A binder for this site on a GNAT family N-acetyltransferase from Actinomycetes had to satisfy several kinds of chemistry at once. The edge of a target strand offered backbone hydrogen bonds, nonpolar side chains lay on either side of it, and charged groups, many of them acidic, surrounded the patch.

The target sequence was: MLLDGEPFGLVQRCRLADYPEYLAELVEQADVPEGAVSVDYLIGDPRRAGRGLGTLMLRAVIEATWSDHPDATAMLVPVHVGNTASWRALEKAGMRRVAEVSLEPDNPLDDRAHHLYRIDRPAGDLMT

The starting design was a 75-residue minibinder: GIPIDLKKKYGDVIMFPFDPDDPPPYEIIVIFPSPISIEELKKALRELLKSPEARNSRRLARIAKALLEHLERQS

A model of the two together, with the target as the first chain:
């Protein structure tokens, strides 16, 4: 039960170069640009995700990433294929599906099937 | 640091990075649609850890616990 019913988002962000085993696994299955970052995110109440919070959260995180990591070139996000709310939020935030990848699932009851989403740093942000 | 533009544009955005000199470097970012105190955040994290979502996500449980422990050291 959430405090006061307020929804919240929780995001782990990392540079893929800092996780060489994970990076190697992705490179075998997809194009991974130099300087890529990734996020893993959860919204505490799935019912509130339908109010656009997931999309808003992801757009905020993406925008912040270009500012926080000036050398970041792209963001790549794997999401389990069954997590429809999550990958729809990625699409609405401007990310594109670029691959199907086999990865260890976060929920041990899921299979390994993931969509891989990508967004590149805008050319204008590279000037700032 | 906490992105100022996110706070103005998307409500309260609180960033709690772990020190990159100790563990594998990653950042934890907490997003709320409206301002929230640290104590309200602690309470929300405790409730999240009791939820079915935390039981079904090893990563969520680990991240939420790490953030809660970090916040408790600051008080």
């Amino acid at each position: 039960m959430l405090l006061d019913g307020e929804p919240f988002g929780l995001v782990q962000r990392c540079r893929l170069a800092d996780y060489p085993e994970y990076l190697a696994e992705l490179v075998e299955q997809a194009d991974v640009p130099e300087g890529a970052v990734s996020v893993d995110y959860l919204i505490g109440d799935p019912r509130r995700a339908g109010r656009g919070l997931g999309t808003l959260m992801l757009r905020a995180v993406i925008e912040a990433t270009w500012s926080d990591h000036p050398d970041a070139t792209a963001m790549l996000v794997p999401v389990h294929v069954g997590n429809t709310a999550s990958w729809r939020a990625l699409e609405k935030a401007g990310m594109r599906r670029v691959a199907e990848v086999s990865l260890e699932p976060d929920n041990p009851l899921d299979d390994r099937a993931h969509h891989l989403y990508r967004i590149d740093r805008p050319a204008g942000d590279l000037m700032t | 640091g906490i992105p100022i533009d996110l706070k103005k544009k998307y409500g309260d955005v609180i960033m709690f990075p772990f020190d990159p000199d100790d563990p594998p470097p990653y950042e934890i970012i907490v997003i709320f649609p409206s301002p929230i105190s640290i104590e309200e955040l602690k309470k929300a994290l405790r409730e999240l850890l009791k939820s079915p979502e935390a039981r079904n996500s090893r990563r969520l449980a680990r991240i939420a616990k790490a953030l809660l422990e970090h916040l408790e050291r600051q008080s």

All structures and binding effects described here were predicted by computation, and none was measured. Each mutant was made from the working design, the best one up to that point, and compared with it.

The first mutant combined I31E and E47K. Binder Ile31, on strand 3, paired its backbone with target Gly9 and rested against target Met57 and Val61, while Glu47, on the binder's helix 1, touched target Met1. The modelled interface deteriorated sharply, and no reliable pose emerged. Burying a carboxylate among nonpolar side chains was the likely cost, although the two swaps were not separated.

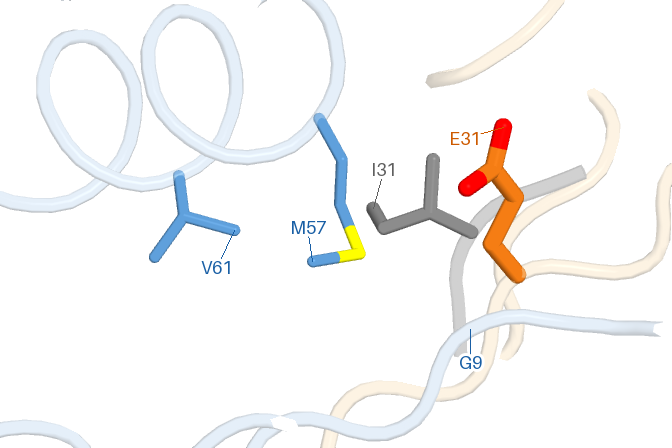
The I31E swap is shown with the old side chain in gray, the new one in orange, and target Gly9, Met57 and Val61 in blue. Here and below, any dashes link polar atoms that lie close in one sampled model; the text follows the consensus of the predictions, so the two can differ.

P25Y and I28R changed a binder loop proline that lay against target Asp18 and a strand 3 isoleucine that grazed target Leu10 and Val11. Computed binding went far down, leaving the binder's placement uncertain. Losing proline's rigidity or putting a charge beside the paired strands could each have been responsible.

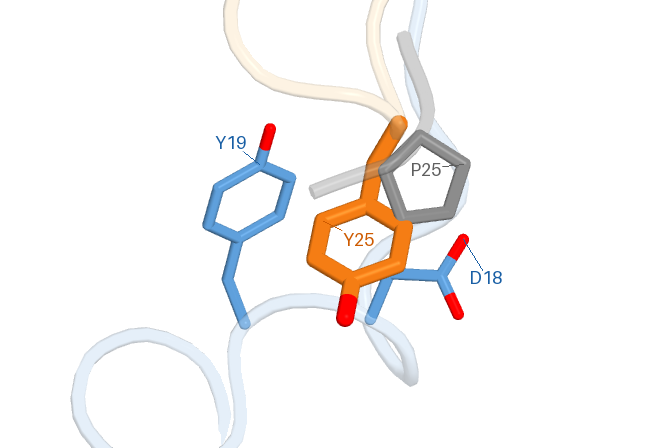
Binder swap P25Y is shown with target Asp18 and Tyr19.

Next came E27H with A44E. Glu27, on binder strand 3, made both a backbone hydrogen bond and a salt bridge with target Arg13 and also hydrogen-bonded to target His69. Binder Ala44, on helix 1, sat against target Phe8. The pair was computed to be unfavorable and gave no dependable pose. It plausibly removed a useful charge while adding another against an aromatic ring.

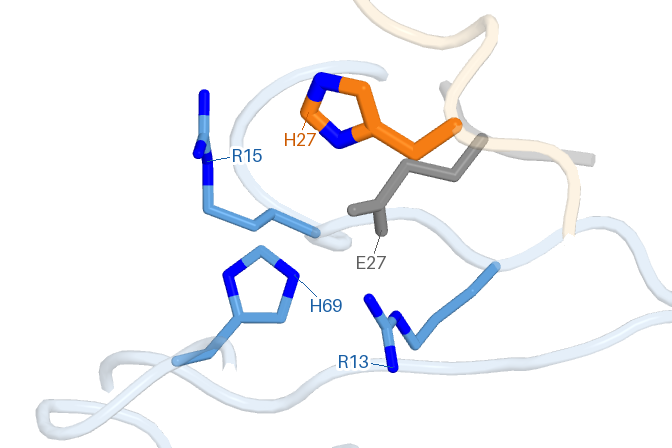
Target Arg13, Arg15 and His69 surround the E27H swap.

E27Q, made alone, replaced that same partner of target Arg13 and His69 with a neutral amide. The modelled interface deteriorated severely, and the binder could not be placed with confidence. Since glutamine keeps nearly the shape of glutamate and can still hydrogen-bond, the negative charge was probably what mattered.

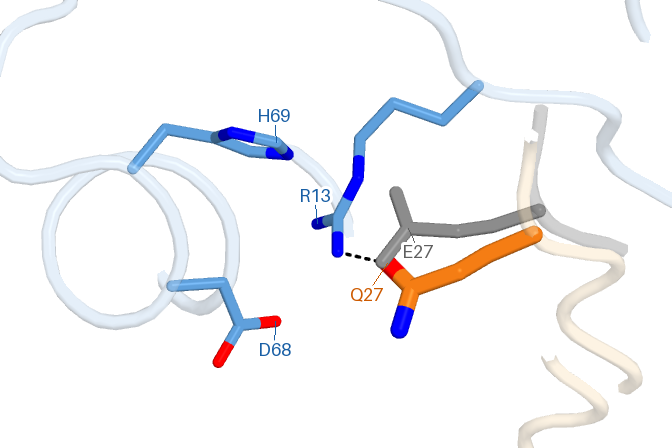
The E27Q swap appears beside target Arg13, Asp68 and His69.

F32W enlarged a binder strand 3 ring that touched target Phe8, and E40A shortened a helix 1 side chain that touched target Leu3 near the like charge of target Asp4. Computed binding went down. With no trustworthy pose, contacts could not explain why, but any relief from charge repulsion was evidently insufficient.

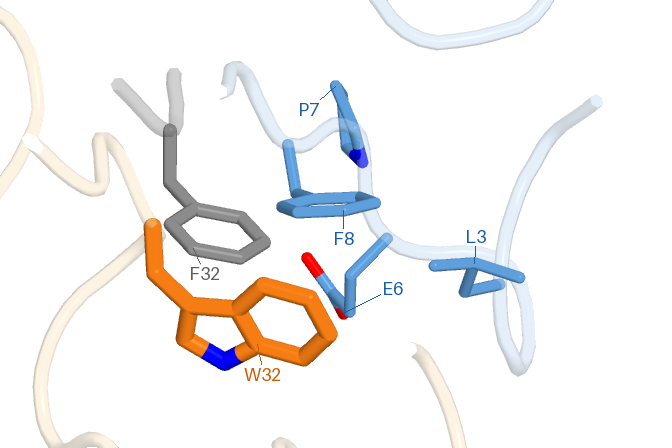
F32W is drawn with target Leu3, Glu6, Pro7 and Phe8.

Another mutant paired K43R with L60M. Binder Lys43, on helix 1, had no lasting contact, and binder Leu60, on helix 3, leaned on target Leu42. The modelled interface improved, and both swaps entered the working design. Arg43 only brushed target Leu3, whereas Met60 spread across target Leu10, Val11, Gln12, Asp40, Tyr41 and Leu42. Binder Leu6 and Tyr10 gave up some packing on the target helix. The flexible, unbranched methionine may have followed the sheet's surface better, though its effect was not isolated.

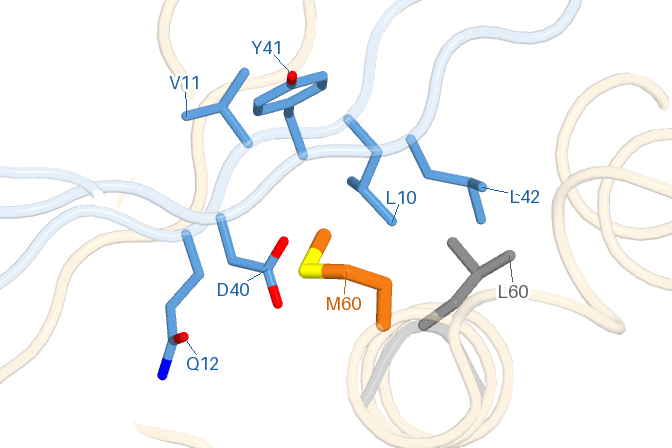
L60M is shown among target Leu10, Val11, Gln12, Asp40, Tyr41 and Leu42.

E27F and M60I then replaced the binder's salt bridge partner for target Arg13 and its new methionine on the target sheet. This was computed to be strongly unfavorable, with no settled pose. The missing carboxylate could have sufficed, given E27Q, so the isoleucine's share was unclear.

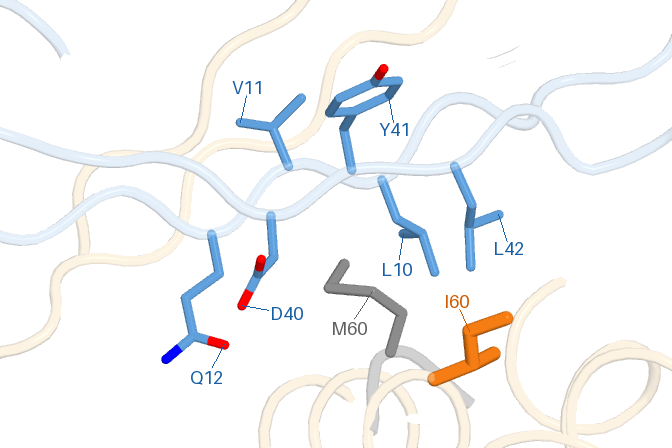
M60I is shown against the target strands bearing Leu10 to Gln12 and Asp40 to Leu42.

M60I was also combined with P33I, altering the same sheet contact along with a binder loop proline that touched target Glu6 and Pro7. Computed binding dropped steeply, and the pose was again unresolved. Isoleucine branches close to the backbone and may have fitted poorly where methionine lay, but a loosened loop was equally plausible.

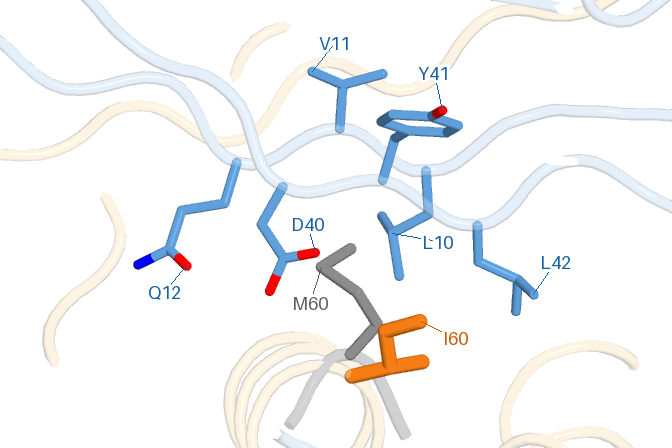
This view of M60I includes target Leu10, Gln12, Asp40 and Leu42.

F32K and A61Q changed the binder phenylalanine beside target Phe8 and a helix 3 alanine at the edge of target Leu42. The modelled interface deteriorated. Lys32 touched target Leu3 and Phe8 and formed a salt bridge with target Glu6, while Gln61 found no steady partner. The pose shifted, however, and binder Ile31 and Pro33 lost their packing on target Gly9 and Pro7, respectively, which may have outweighed the new charge pair.

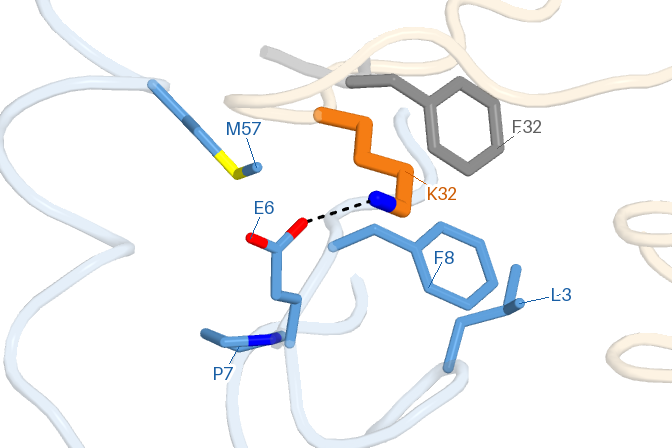
F32K appears with target Leu3, Glu6, Pro7, Phe8 and Met57.

P17R was a single swap on binder strand 2, where proline had made no persistent contact. Computed binding went up, and the swap was carried forward. Arg17 lay against target Asp68 and formed a salt bridge with it, despite the nearby positive charge of target Arg13. Binder Val13 also gained contact with target Leu56, and binder Pro24 with target Tyr19. The benefit could have come from the charge pair, from freeing a strand of proline, or from both.

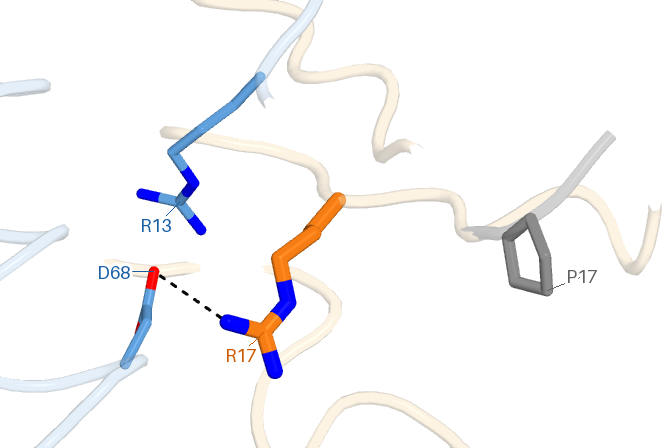
P17R is shown near target Arg13 and Asp68, with the old binder laid onto the new pose.

In the mutant carrying Y26H and A54H, the binder's loop tyrosine had rested on target Gln12 and its helix 2 alanine had skimmed target Leu42. Computed binding was essentially unchanged, so the working design stayed. His26 still touched target Gln12 and His54 made no stable contact, suggesting that a smaller polar ring could stand in for the tyrosine.

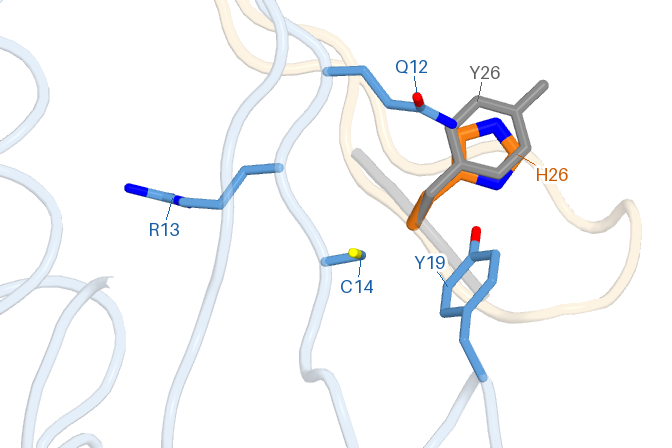
Y26H is drawn beside target Gln12, Arg13, Cys14 and Tyr19.

F32Y came with I63F, changing the binder ring against target Phe8 and a helix 3 isoleucine that covered target Leu10 and Gln12. The combination was computed to be unfavorable. Tyr32 packed more widely and hydrogen-bonded to the backbone of target Leu3, but Phe63 kept only target Gln12, and binder Lys8 lost its salt bridge to target Asp68. These losses may have cancelled any local gain.

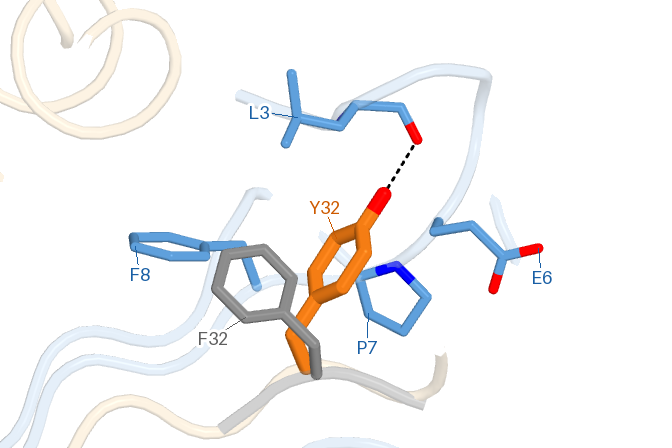
Target Leu3, Glu6, Pro7 and Phe8 frame the F32Y swap.

Y26M and E40Y replaced the binder tyrosine on target Gln12 and a glutamate that by now scarcely reached target Met1. Computed binding fell. Met26 retained the glutamine contact, and Tyr40 only grazed target Asp4 and Glu6. Binder Val13 and Met15 lost contact with target Leu56 and Ala60, respectively, so poorer coverage of the target helix was a possible cause.

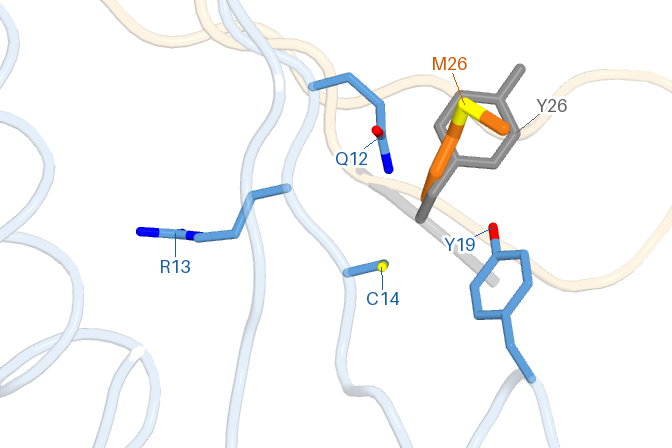
Y26M is shown with target Gln12, Arg13, Cys14 and Tyr19.

Y10V trimmed a binder strand 1 tyrosine that lay along target Ala60, Glu63 and Ala64. The swap was computed to be roughly neutral and was not kept. Valine still reached target Ala60 and Glu63, so a small nonpolar group apparently did most of the ring's work.

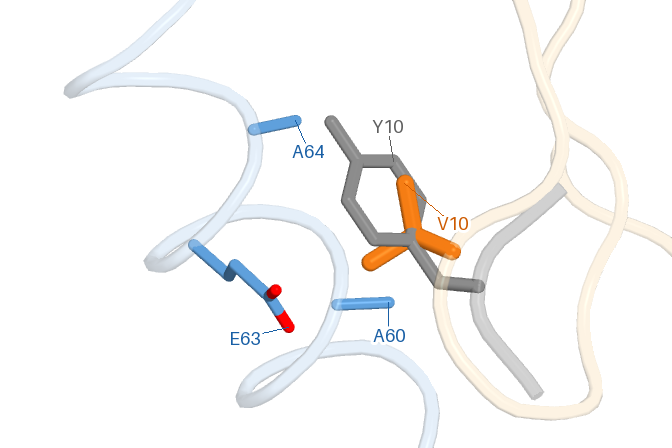
Y10V appears alongside target Ala60, Glu63 and Ala64.

Y26F removed the hydroxyl from the binder ring on target Gln12, while L45F enlarged a helix 1 leucine in faint contact with target Phe8. The modelled interface deteriorated greatly. Phe26 stayed on target Gln12 and Phe45 met target Phe8 and Leu10, but packing on target Leu56, Asp68 and Leu42 was reduced elsewhere. Extra bulk under helix 1 may have disturbed the fit, though the contacts did not explain so large a change.

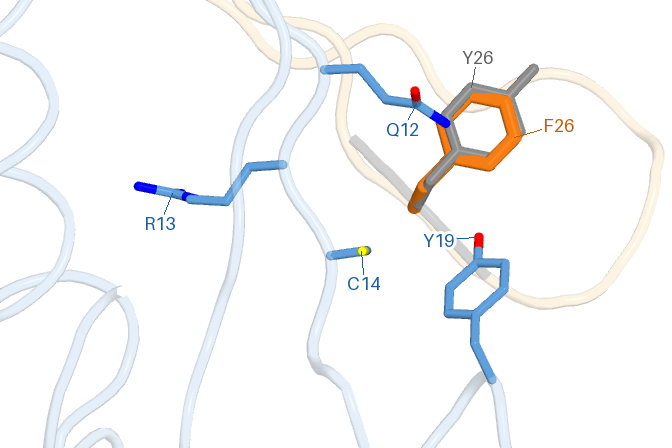
The Y26F swap is seen next to target Gln12, Arg13, Cys14 and Tyr19.

M15S and L41P altered a binder strand 2 methionine spanning target Ala60, Val61 and Ala64 and a helix 1 leucine that lightly touched target Phe8. Together they were computed to be highly unfavorable. Neither new residue held a contact, and binder Tyr10 and Val13 also lost packing on the target helix. Serine probably left nonpolar surface uncovered, and proline, which lacks a backbone NH, may have distorted the binder's helix.

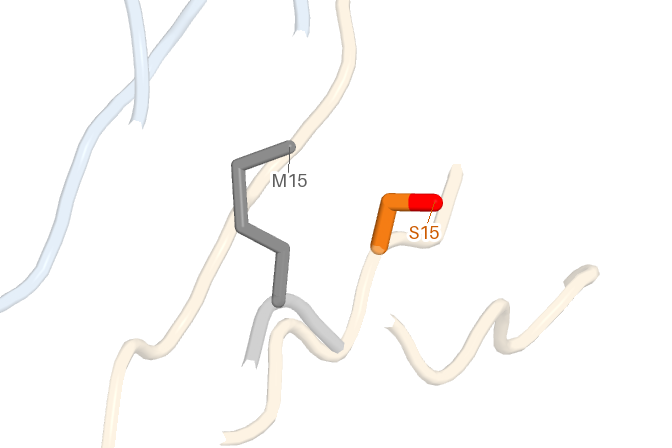
M15S is shown with the old binder laid onto the new pose and no target residue near enough to draw.

Y26L and L41F revisited the binder tyrosine on target Gln12 and the leucine at the fringe of target Phe8. Computed binding went down. Leu26 kept the tyrosine's partner and Phe41 settled against target Phe8, but binder Arg17 parted from target Asp68, and binder Pro25 lost its backbone hydrogen bond to target Tyr19. The added ring contact perhaps came at the expense of the wider fit.

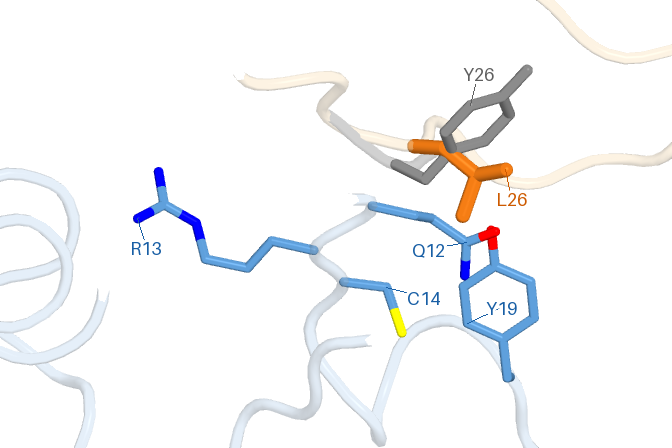
Target Gln12, Arg13, Cys14 and Tyr19 are drawn around Y26L.

F32S and N56R exchanged the binder ring on target Phe8 and a helix 2 asparagine that just reached target Asp106. The pair was computed to be favorable and joined the working design. Ser32 had no steady contact, Arg56 only brushed target Asp106 and Asn107, and binder Ile31 gained packing on target Val11. A small residue may have let the strands settle together, or arginine may have suited the acidic loop; neither was tested alone. Binder Arg17 lost its salt bridge to target Asp68, which thus appeared dispensable.

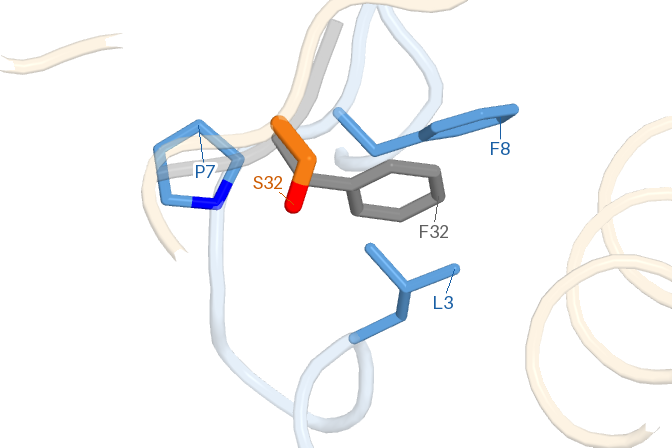
F32S is shown with target Leu3, Pro7 and Phe8.

P25E was paired with A44M. Binder Pro25 had touched target Asp18 and hydrogen-bonded through its backbone to target Tyr19, while binder Ala44 fitted against target Leu3 and Phe8. The modelled interface deteriorated. Glu25 made only glancing contacts, Met44 reached no new partner, and binder Lys8 lost its salt bridge to target Asp68. A more flexible loop carrying an acid near target Asp18 was one likely penalty.

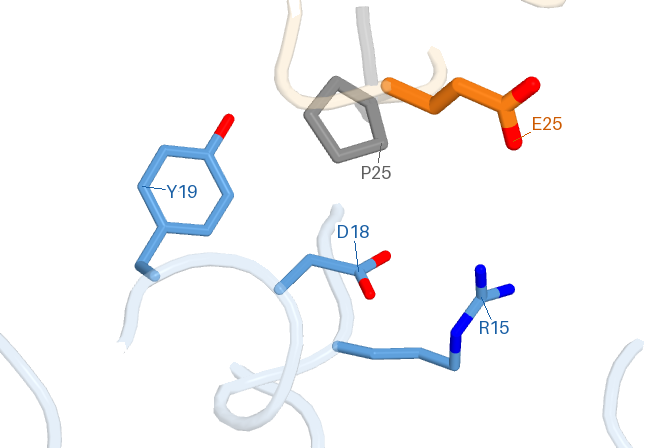
P25E appears beside target Arg15, Asp18 and Tyr19.

The best design overall carried P17R, F32S, K43R, N56R and L60M. Its modelled interface was confidently placed and greatly improved over the start.

Its sequence was: GIPIDLKKKYGDVIMFRFDPDDPPPYEIIVISPSPISIEELKRALRELLKSPEARRSRRMARIAKALLEHLERQS

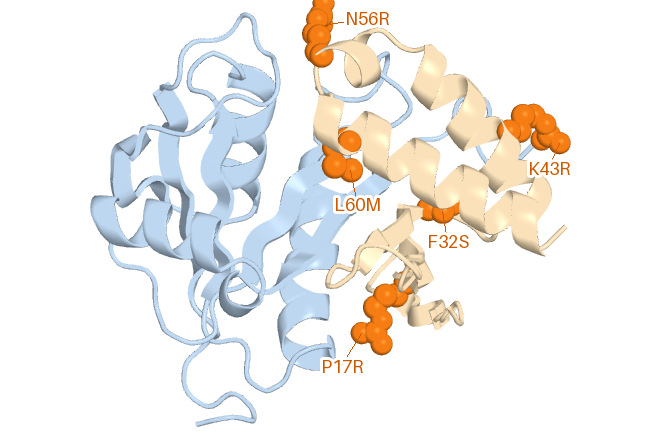
The whole final complex is shown with the target in pale blue, the binder in pale orange, and side chains that differ from the start as orange spheres.

The predictions favored a binder that paired a strand with target Gly9, Val11 and Arg13 through its own residues 31, 29 and 27. The clearest side-chain preference was for a negative charge at binder position 27, facing target Arg13 and His69. Nonpolar binder residues covered both flanks: Ile31 and Met15 on the target helix, Ala44 against target Phe8, and Met60 and Ile63 on the target sheet. At the rim, binder Pro25 met target Asp18 and Tyr19, while binder Lys8 and Arg59 paired with target Asp68 and Asp40. Arginine was favored over proline at binder position 17, positions 10 and 26 tolerated some substitution, and position 32 needed no ring.

The predictions argued against neutralizing binder Glu27 and, less directly because the swaps came in pairs, against acids on the nonpolar patch, isoleucine at binder position 60, and proline or added bulk on the contact face of helix 1. They favored preserving the overall fit, since new local contacts often came with losses elsewhere and lower computed binding.